# Mutating a nanobody against ribonuclease VapC

Target, the bacterial ribonuclease VapC: MIGLDTNVLVRFLVEDDPDQGRAARALFDRLTEADPGFLSREVMIETVWVLERAYRFDRAQISGALSGLLDAAELVIEAGEDIALALERYRKGGPGMADHMIRIAADRAGCDTVYTFDRKAAAQGDMTLLT

Starting nanobody (VHH): QVQLVETGGGLVQAGGSLRLSCAASGRFFSLWPMAWFRQAPGTEREFVALISNIGNADYADSVKGRFVISRDNDKNMAYLQMNSLKSEDTAIYYCGAKGGLSRGGLRRPEDYDYWGQGTQVTVSS

Co-folded model of the target and the binder:
């Protein structure tokens, strides 16, 4: 099993660099269920941010592609159920992917609430605005 | 790397139906949009239908209400159900696939990275 960094995943998804894109596709083509690639939750969160902010893709495109990765037998995704839930919430709106993941992680830890200074996260991310 | 093979073409009378299939080989094919285009002799490839990786479909006006695109990501398949066929639907039908995210539209042949060899559909009157 091999770990995949954010820039490798982005080159696979976007195909905007011929040499690195070719290398990323070749690496992904070698993955199998018996010898999979690993994507941490940090890589998944950062990839969403990069695709949204650096490449200007919309939430439907981003969530569609990353949800497709969750179904691949050749990939092991850390906290895959939480990532799937965060992507669904992200697609529907509200704050960014990281805020959805923060709220879900807090639920898993049994937190009563998550405090934030971010008005959007409080209003739409099920967090408590700190005043 | 990715290969696409269309099947299901043939000769059919006007008003009839056909179902085209596109079998994709390759990994991670389920991540990308797929489309059907068609080409009659002396014309350029014309958009017919597309389907996103999550199942959202879009159609050319000339086929809306008659054609239904679908996909089965577990089997790496896309389908085009063609109903109420007309003589003007006679063409070679091509399956196309993206190989990455794109900010552009998906209705032009140059928006797609992989193509099959095509399957002939002939509608007799």
């Amino acid at each position: 099993m091999i770990g995949l960094d954010t820039n490798v995943l982005v080159r696979f998804l976007v195909e905007d660099d011929p040499d690195q894109g070719r290398a990323a596709r070749a690496l992904f083509d070698r993955l199998t269920e018996a010898d999979p690639g690993f994507l941490s939750r940090e890589v998944m969160i950062e990839t969403v941010w990069v695709l949204e902010r650096a490449y200007r893709f919309d939430r439907a495109q981003i969530s569609g592609a990353l949800s497709g990765l969750l179904d691949a037998a050749e990939l092991v995704i850390e906290a895959g159920e939480d990532i799937a839930l965060a992507l669904e919430r992200y697609r529907k709106g509200g704050p960014g992917m990281a805020d959805h993941m923060i709220r879900i992680a807090a639920d898993r830890a049994g937190c009563d609430t998550v405090y934030t200074f971010d008005r959007k996260a409080a209003a739409q991310g099920d967090m408590t605005l700190l005043t | 790397q990715v290969q696409l093979v269309e099947t299901g073409g043939g000769l059919v009378q006007a008003g009839g139906s056909l179902r085209l299939s596109c079998a994709a080989s390759g990994r991670f094919f389920s991540l990308w949009p797929m489309a059907w285009f068609r080409q009659a002799p002396g014309t350029e490839r014309e958009f017919v239908a597309l389907i996103s990786n999550i199942g959202n479909a879009d159609y050319a006006d000339s086929v809306k209400g008659r054609f239904v695109i679908s996909r089965d990501n577990d089997k790496n398949m896309a389908y085009l159900q063609m109903n109420s066929l007309k003589s003007e639907d006679t063409a070679i039908y091509y399956c196309g696939a993206k190989g990455g995210l794109s900010r552009g539209g998906l209705r032009r042949p140059e928006d797609y990275d992989y193509w099959g060899q095509g399957t002939q559909v002939t509608v007799s009157s």

The site spanned a nonpolar patch of the target (F12, L13, F28, L69, A72 and L75), a neighbouring surface around Y55, F57, Q61 and A65, and the acidic residues E15, D29 and E74. The binder initially met the first patch with CDR1 and the second mainly with CDR3.

All structures and outcomes here were computed, with prediction rather than an assay deciding each comparison. Numbering is sequential along each chain, not by an antibody scheme. Residues belong to the binder unless attributed to the target, and each round started from, and was compared with, the running best.

## Round 1: K98R

K98R performed on a par with the starting design in silico and was not kept. Neither lysine nor arginine at this CDR3 position touched the target consistently. I54 gained packing on target A60 and G64, without evident benefit.

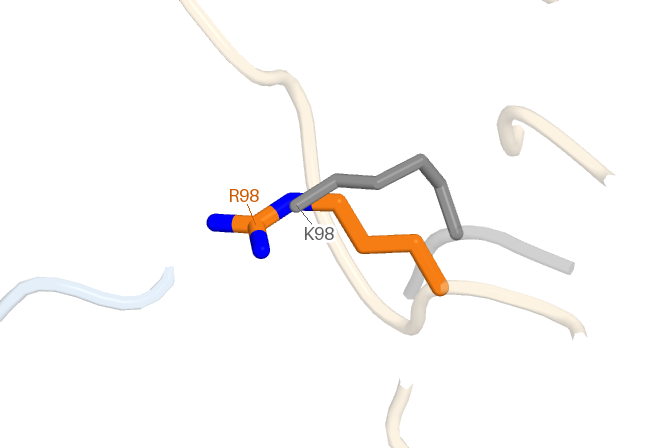
K98R has no target residue close enough to draw; close-ups show old side chains in gray, new ones in orange and target residues in blue. In every panel, a dashed line is a polar contact in that particular model; the text goes by what most predictions agree on, which may be fewer bonds.

## Round 2: G99D

G99D underperformed in silico and was dropped. The CDR3 glycine had only grazed target F12 and E15, and the variant could not be placed with confidence. A carboxylate beside target E15 may have been repelled, although no reliable contacts were available to confirm this.

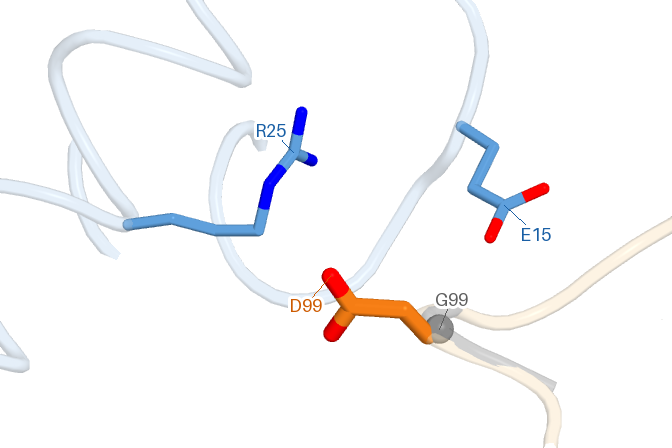
G99D with target E15 and R25.

## Round 3: F29L, S30R and G99H

Together, F29L, S30R and G99H outperformed the starting design in silico and gave a new running best. H99 packed on target F12, E15 and R25, hydrogen-bonding to E15 and the F12 backbone. Its ring offered both a flat face and polar nitrogens, a plausible match for this mixed surface. In CDR1, R30 reached where serine had not, packing on target A72 and forming a salt bridge with target E74. Position 29 stayed out of contact. This round could not apportion the credit.

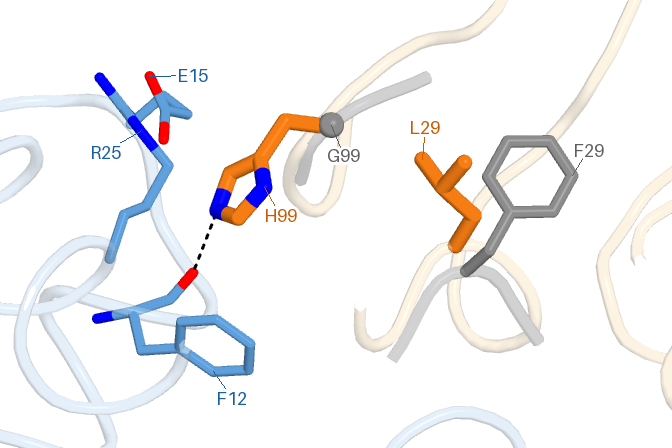
G99H and F29L with target F12, E15 and R25.

## Round 4: L31I

L31I left in silico performance essentially unchanged, so leucine stayed. Isoleucine preserved this CDR1 position's packing on target G68 and L69 but lost target F12. R30 also lost its salt bridge, while N53 regained packing on target G64. Either aliphatic shape appeared acceptable.

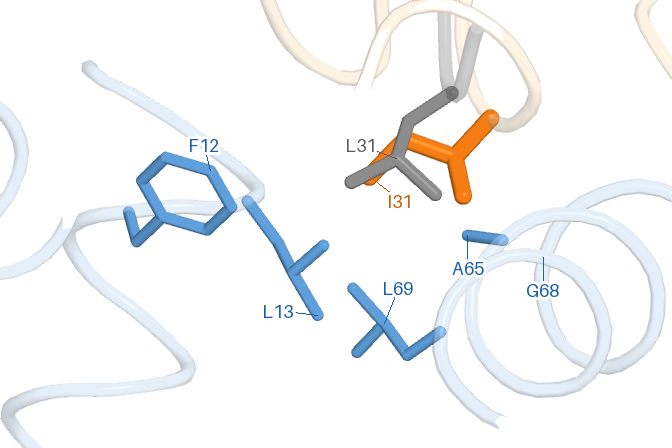
L31I with target F12, L13, A65, G68 and L69.

## Round 5: R27K

The R27K variant outperformed the running best in silico and replaced it. In CDR1, arginine had formed a salt bridge with target E74 and a hydrogen bond to the backbone of target L31. Lysine kept that hydrogen bond, added another to the backbone of target D29, and packed against that residue. Both positions 27 and 30 lost their salt bridges to target E74, suggesting that a compact amine among backbone carbonyls mattered more than those charge pairs.

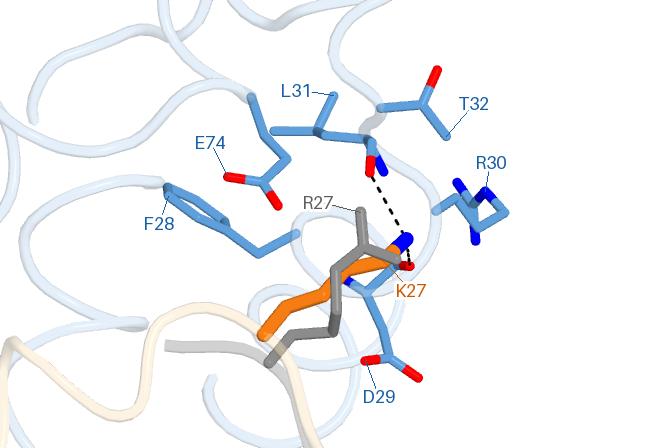
R27K with target F28, D29, R30, L31, T32 and E74.

## Round 6: N53K, R103Y and D113T

The combination of N53K, R103Y and D113T underperformed in silico and was set aside. Locally, it looked harmless. K53 in CDR2 kept asparagine's hydrogen bond to the backbone of target G64. In CDR3, Y103 retained packing on target Y55 and F57 and added a hydrogen bond to the Y55 backbone, while T113 replaced a like-charge encounter with target E15 by a hydrogen bond. However, F28, L31 and W32 lost packing on target A72, L69 and F12, respectively. This loosening of CDR1 may have outweighed the polar gains.

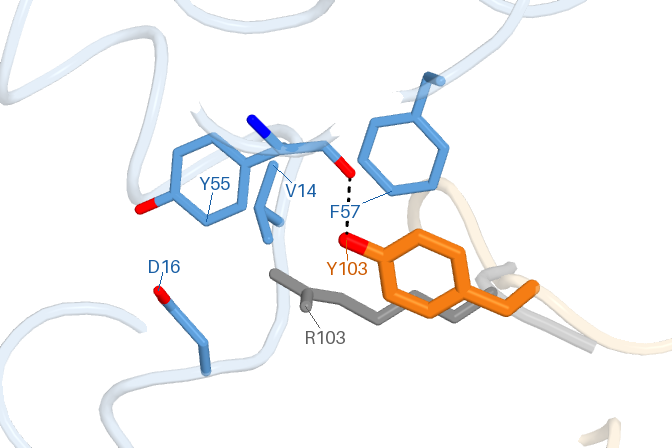
R103Y with target V14, D16, Y55 and F57.

## Round 7: F28I

On its own, F28I underperformed in silico and was not retained. The CDR1 phenylalanine had packed against target F12, F28, A72, E74 and L75; isoleucine reached only F12 and E74. W32 also lost target L13. Hydrophobicity alone seemed insufficient, as this pocket apparently needed the reach of a broad nonpolar ring.

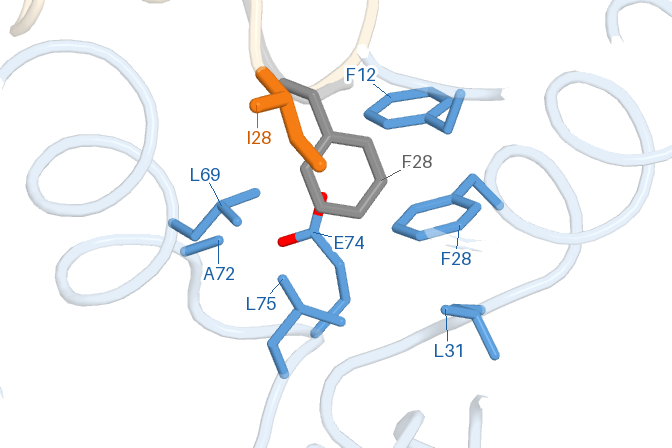
F28I with target F12, F28, L31, L69, A72, E74 and L75.

## Round 8: F28H, W32F and H99N

With F28H, W32F and H99N, the design underperformed in silico, and the running best stood. H28 kept target F12 but otherwise traded phenylalanine's pocket for target R25 and D29, hydrogen-bonding to the latter. N99 hydrogen-bonded to target E15 and packed on target R25, but lost histidine's hold on target F12. In CDR1, F32 preserved tryptophan's packing on target F12 and L13. The losses at positions 28 and 99 were the likelier causes, and new salt bridges from R30 and K98 did not compensate.

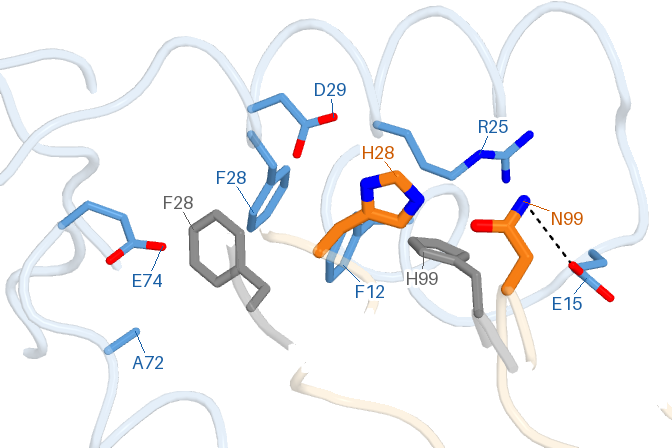
F28H and H99N with target F12, E15, R25, F28, D29, A72 and E74.

## Round 9: G100Q

G100Q underperformed by a wide margin in silico and was discarded. The CDR3 glycine had lain lightly against target L13 and E15. Glutamine packed on target A65 instead, while H99 lost its packing on target F12 and S102 its backbone hydrogen bond to target Q61. Glycine probably supplied the room or flexibility that let its neighbours settle.

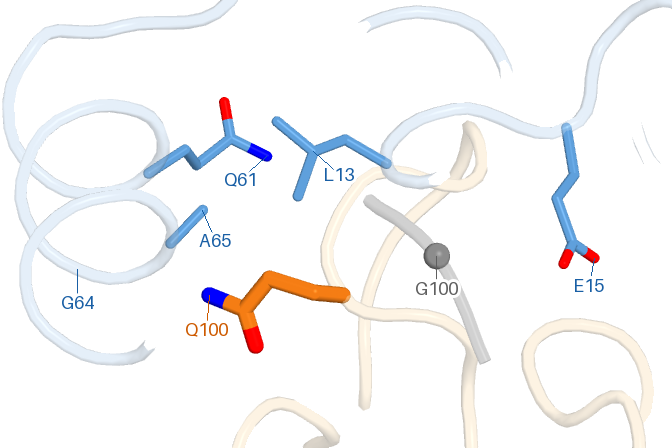
G100Q with target L13, E15, Q61, G64 and A65.

## Round 10: K27R, R30S and H99G

Restoring three starting residues through K27R, R30S and H99G gave a design that underperformed in silico and was not kept. R27 regained its salt bridge with target E74 but lost target D29. S30 gave up arginine's contacts, which by then were with target D71. G99 offered only a backbone hydrogen bond to target E15, abandoning target F12 and R25. The result supported the earlier mutations as a group.

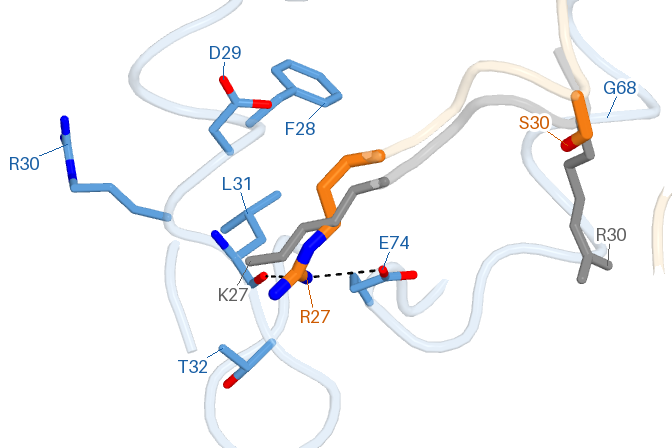
K27R and R30S with target F28, D29, R30, L31, T32, G68 and E74.

## Round 11: K27R, H99G and S102R

A variant carrying K27R, H99G and S102R heavily underperformed in silico and was dropped. R27 kept lysine's backbone partners and paired with target E74, while G99 again lost target F12 and R25. In CDR3, R102 exchanged serine's backbone hydrogen bond to target Q61 for a salt bridge with target E15. L101 gained target V14 and E15 but lost target A65, and R103 lost target F57. The loop seemed to have been drawn out of position, although no mutation could be blamed alone.

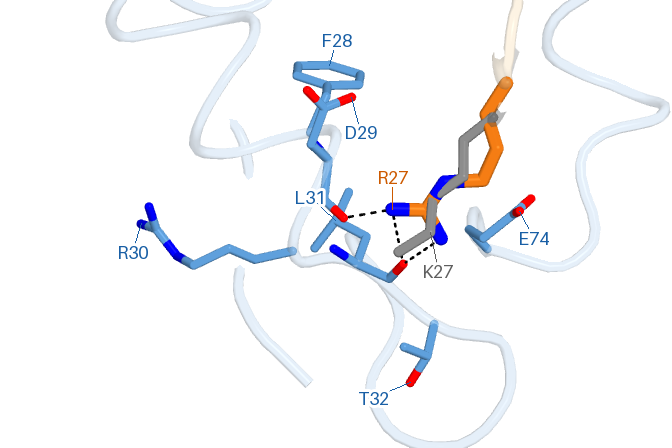
K27R with target F28, D29, R30, L31, T32 and E74.

## Round 12: W32F

Tested alone, W32F outperformed the running best in silico and was carried forward. Tryptophan had packed on target F12 and L13, whereas phenylalanine touched only L13 in this model. R30 gained a hydrogen bond to the backbone of target G68. The smaller ring may have let CDR1 seat more comfortably, though the contacts explained little of the gain. Its companions in round 8 had apparently masked a useful mutation.

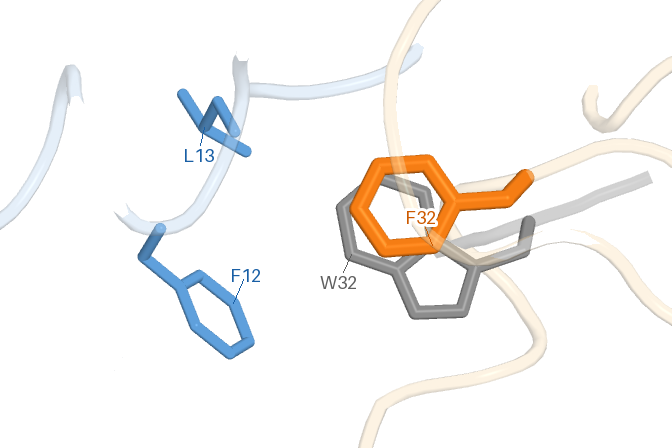
W32F with target F12 and L13.

## Round 13: F28G, L101F and R103N

The set F28G, L101F and R103N underperformed severely in silico and was discarded. No reliable binding arrangement emerged. The mutations removed the ring from the CDR1 pocket, enlarged a CDR3 leucine that had packed on target F57 and A65, and shortened an arginine that had reached target Y55 and F57. Round 7 made F28G a reasonable suspect, but all three could have contributed.

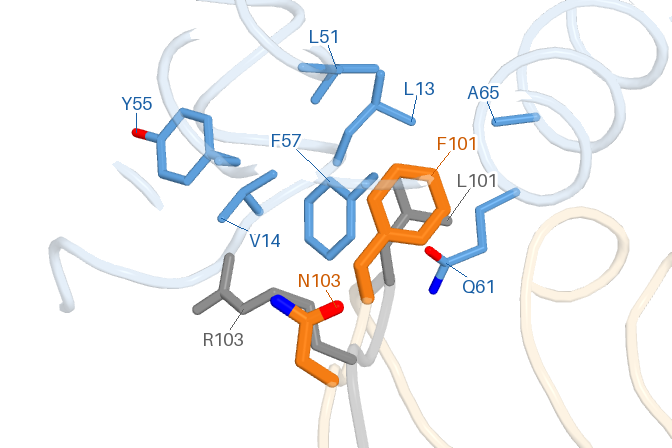
L101F and R103N with target L13, V14, L51, Y55, F57, Q61 and A65.

## Round 14: L101K, D113E and Y114N

L101K, D113E and Y114N, all in CDR3, markedly underperformed in silico and were not adopted. The complex was again too uncertain for contacts to be assigned. Lysine put a charge where leucine had packed on target F57 and A65 and shared a backbone hydrogen bond with target L13, which was plausibly costly. E113 preserved the negative charge that had sat near target E15, and N114 replaced a tyrosine that only brushed target R25.

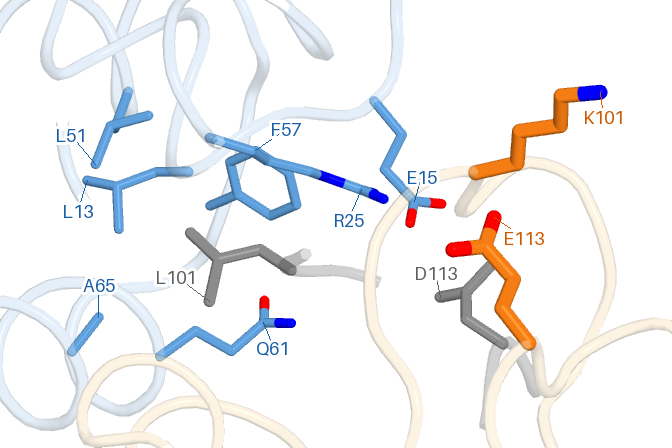
L101K and D113E, laid onto the earlier design's pose, with target L13, E15, R25, L51, F57, Q61 and A65.

## Round 15: N53T, K98N and S102W

In silico, N53T, K98N and S102W jointly underperformed, leaving the running best in place. T53 lost asparagine's faint contact with target G64 and A65. N98 reduced a salt bridge with target E15 to a hydrogen bond, while W102 kept the backbone hydrogen bond to target Q61. Perhaps more importantly, H99 lost both its packing and its hydrogen bond with target F12, and R103 no longer bonded to the target Y55 backbone.

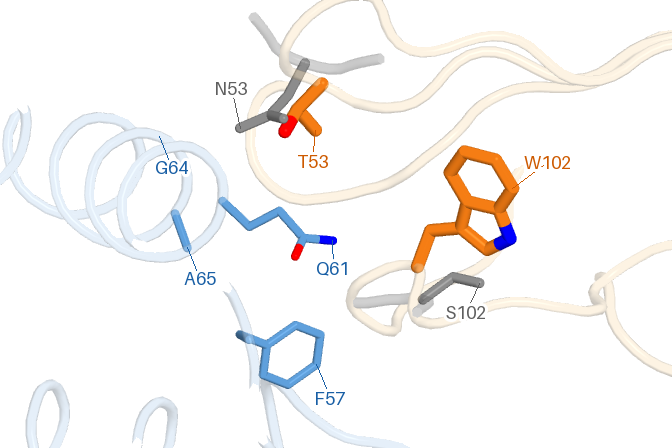
S102W and N53T with target F57, Q61, G64 and A65.

## Round 16: S52D, S102Y and R108G

Combining S52D, S102Y and R108G produced a design that outperformed the running best in silico, and all three were kept. Positions 52 in CDR2 and 108 in CDR3 had no consistent target contact before or after. Y102 retained serine's backbone hydrogen bond to target Q61. L101 gained packing on target L13, whereas L31 lost target L69 and R103 its bond to the target Y55 backbone. These shifts did not account for the improvement, which may have involved loop shape or overall charge.

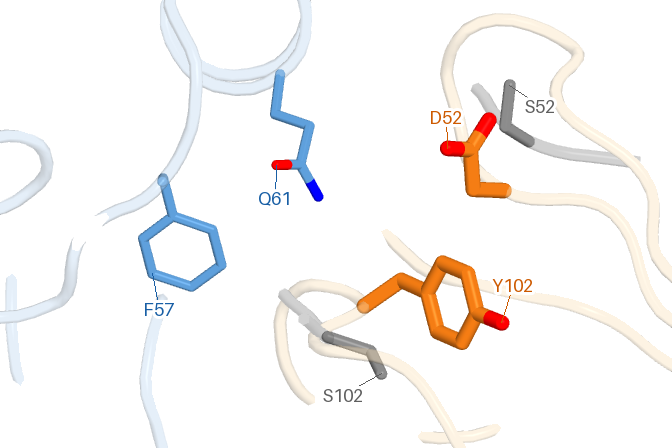
S102Y and S52D with target F57 and Q61.

## Round 17: H99S

The single mutation H99S sharply underperformed in silico, so histidine stayed. Serine preserved a hydrogen bond to target E15 but lost the packing on target F12, E15 and R25 and the bond to the F12 backbone. F32, which touched target F12 in the running best, lost that contact too. This round isolated histidine's importance and suggested that a hydrogen bond to target E15 could not substitute for the ring.

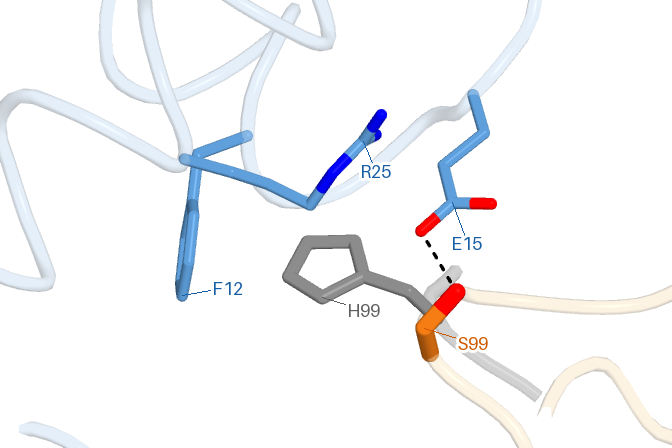
H99S with target F12, E15 and R25.

## Round 18: R30W, G100I and R103Y

Introduced together, R30W, G100I and R103Y underperformed in silico and were not retained. W30 kept arginine's contacts with target G68 and A72 and added packing on G68, while Y103 still packed on target F57. I100 pressed against target V14 and E15, where glycine had only skimmed target L13, and H99 lost its hydrogen bond to the target F12 backbone. As in round 9, a side chain at position 100 may have disturbed its neighbour, although its effect was not isolated here.

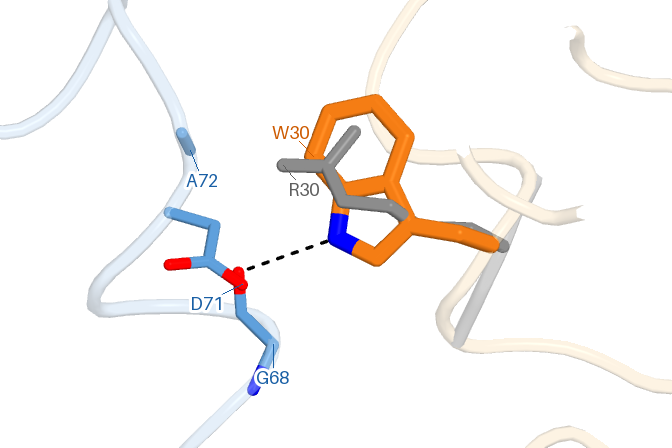
R30W with target G68, D71 and A72.

## The final design

The best design overall came from round 16 and carried R27K, F29L, S30R, W32F, S52D, G99H, S102Y and R108G. It far outperformed the starting nanobody in silico, although its predicted interface was only moderately confident.

Final sequence: QVQLVETGGGLVQAGGSLRLSCAASGKFLRLFPMAWFRQAPGTEREFVALIDNIGNADYADSVKGRFVISRDNDKNMAYLQMNSLKSEDTAIYYCGAKHGLYRGGLRGPEDYDYWGQGTQVTVSS

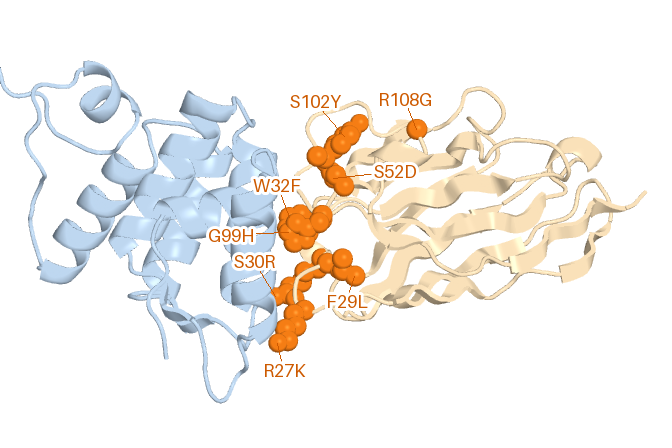
The final complex, with the target in pale blue, the binder in pale orange and side chains that differ from the start as orange spheres.

## What VapC wants from a binder

In CDR1, the predictions favoured a nonpolar aromatic ring at position 28, filling the pocket of target F12, F28, A72 and L75. They preferred lysine to arginine at 27, facing the backbone of target D29 and L31, and phenylalanine to tryptophan at 32, beside target F12 and L13. Position 31 accepted leucine or isoleucine.

In CDR3, they favoured histidine at 99, packing and hydrogen-bonding among target F12, E15 and R25, followed by glycine at 100. Leucine at 101, against target L13, F57 and A65, and a backbone hydrogen bond from 102 to target Q61 completed the core. Support for L101, R30, Y102 and R103 was less direct, because these positions changed only alongside others.

The predictions argued against smaller or polar residues at 28, aspartate or serine at 99, bulk at 100 and, more tentatively, charge at 101. Extra salt bridges to target E15 or E74 repeatedly failed to rescue designs that had lost packing, particularly around target F12.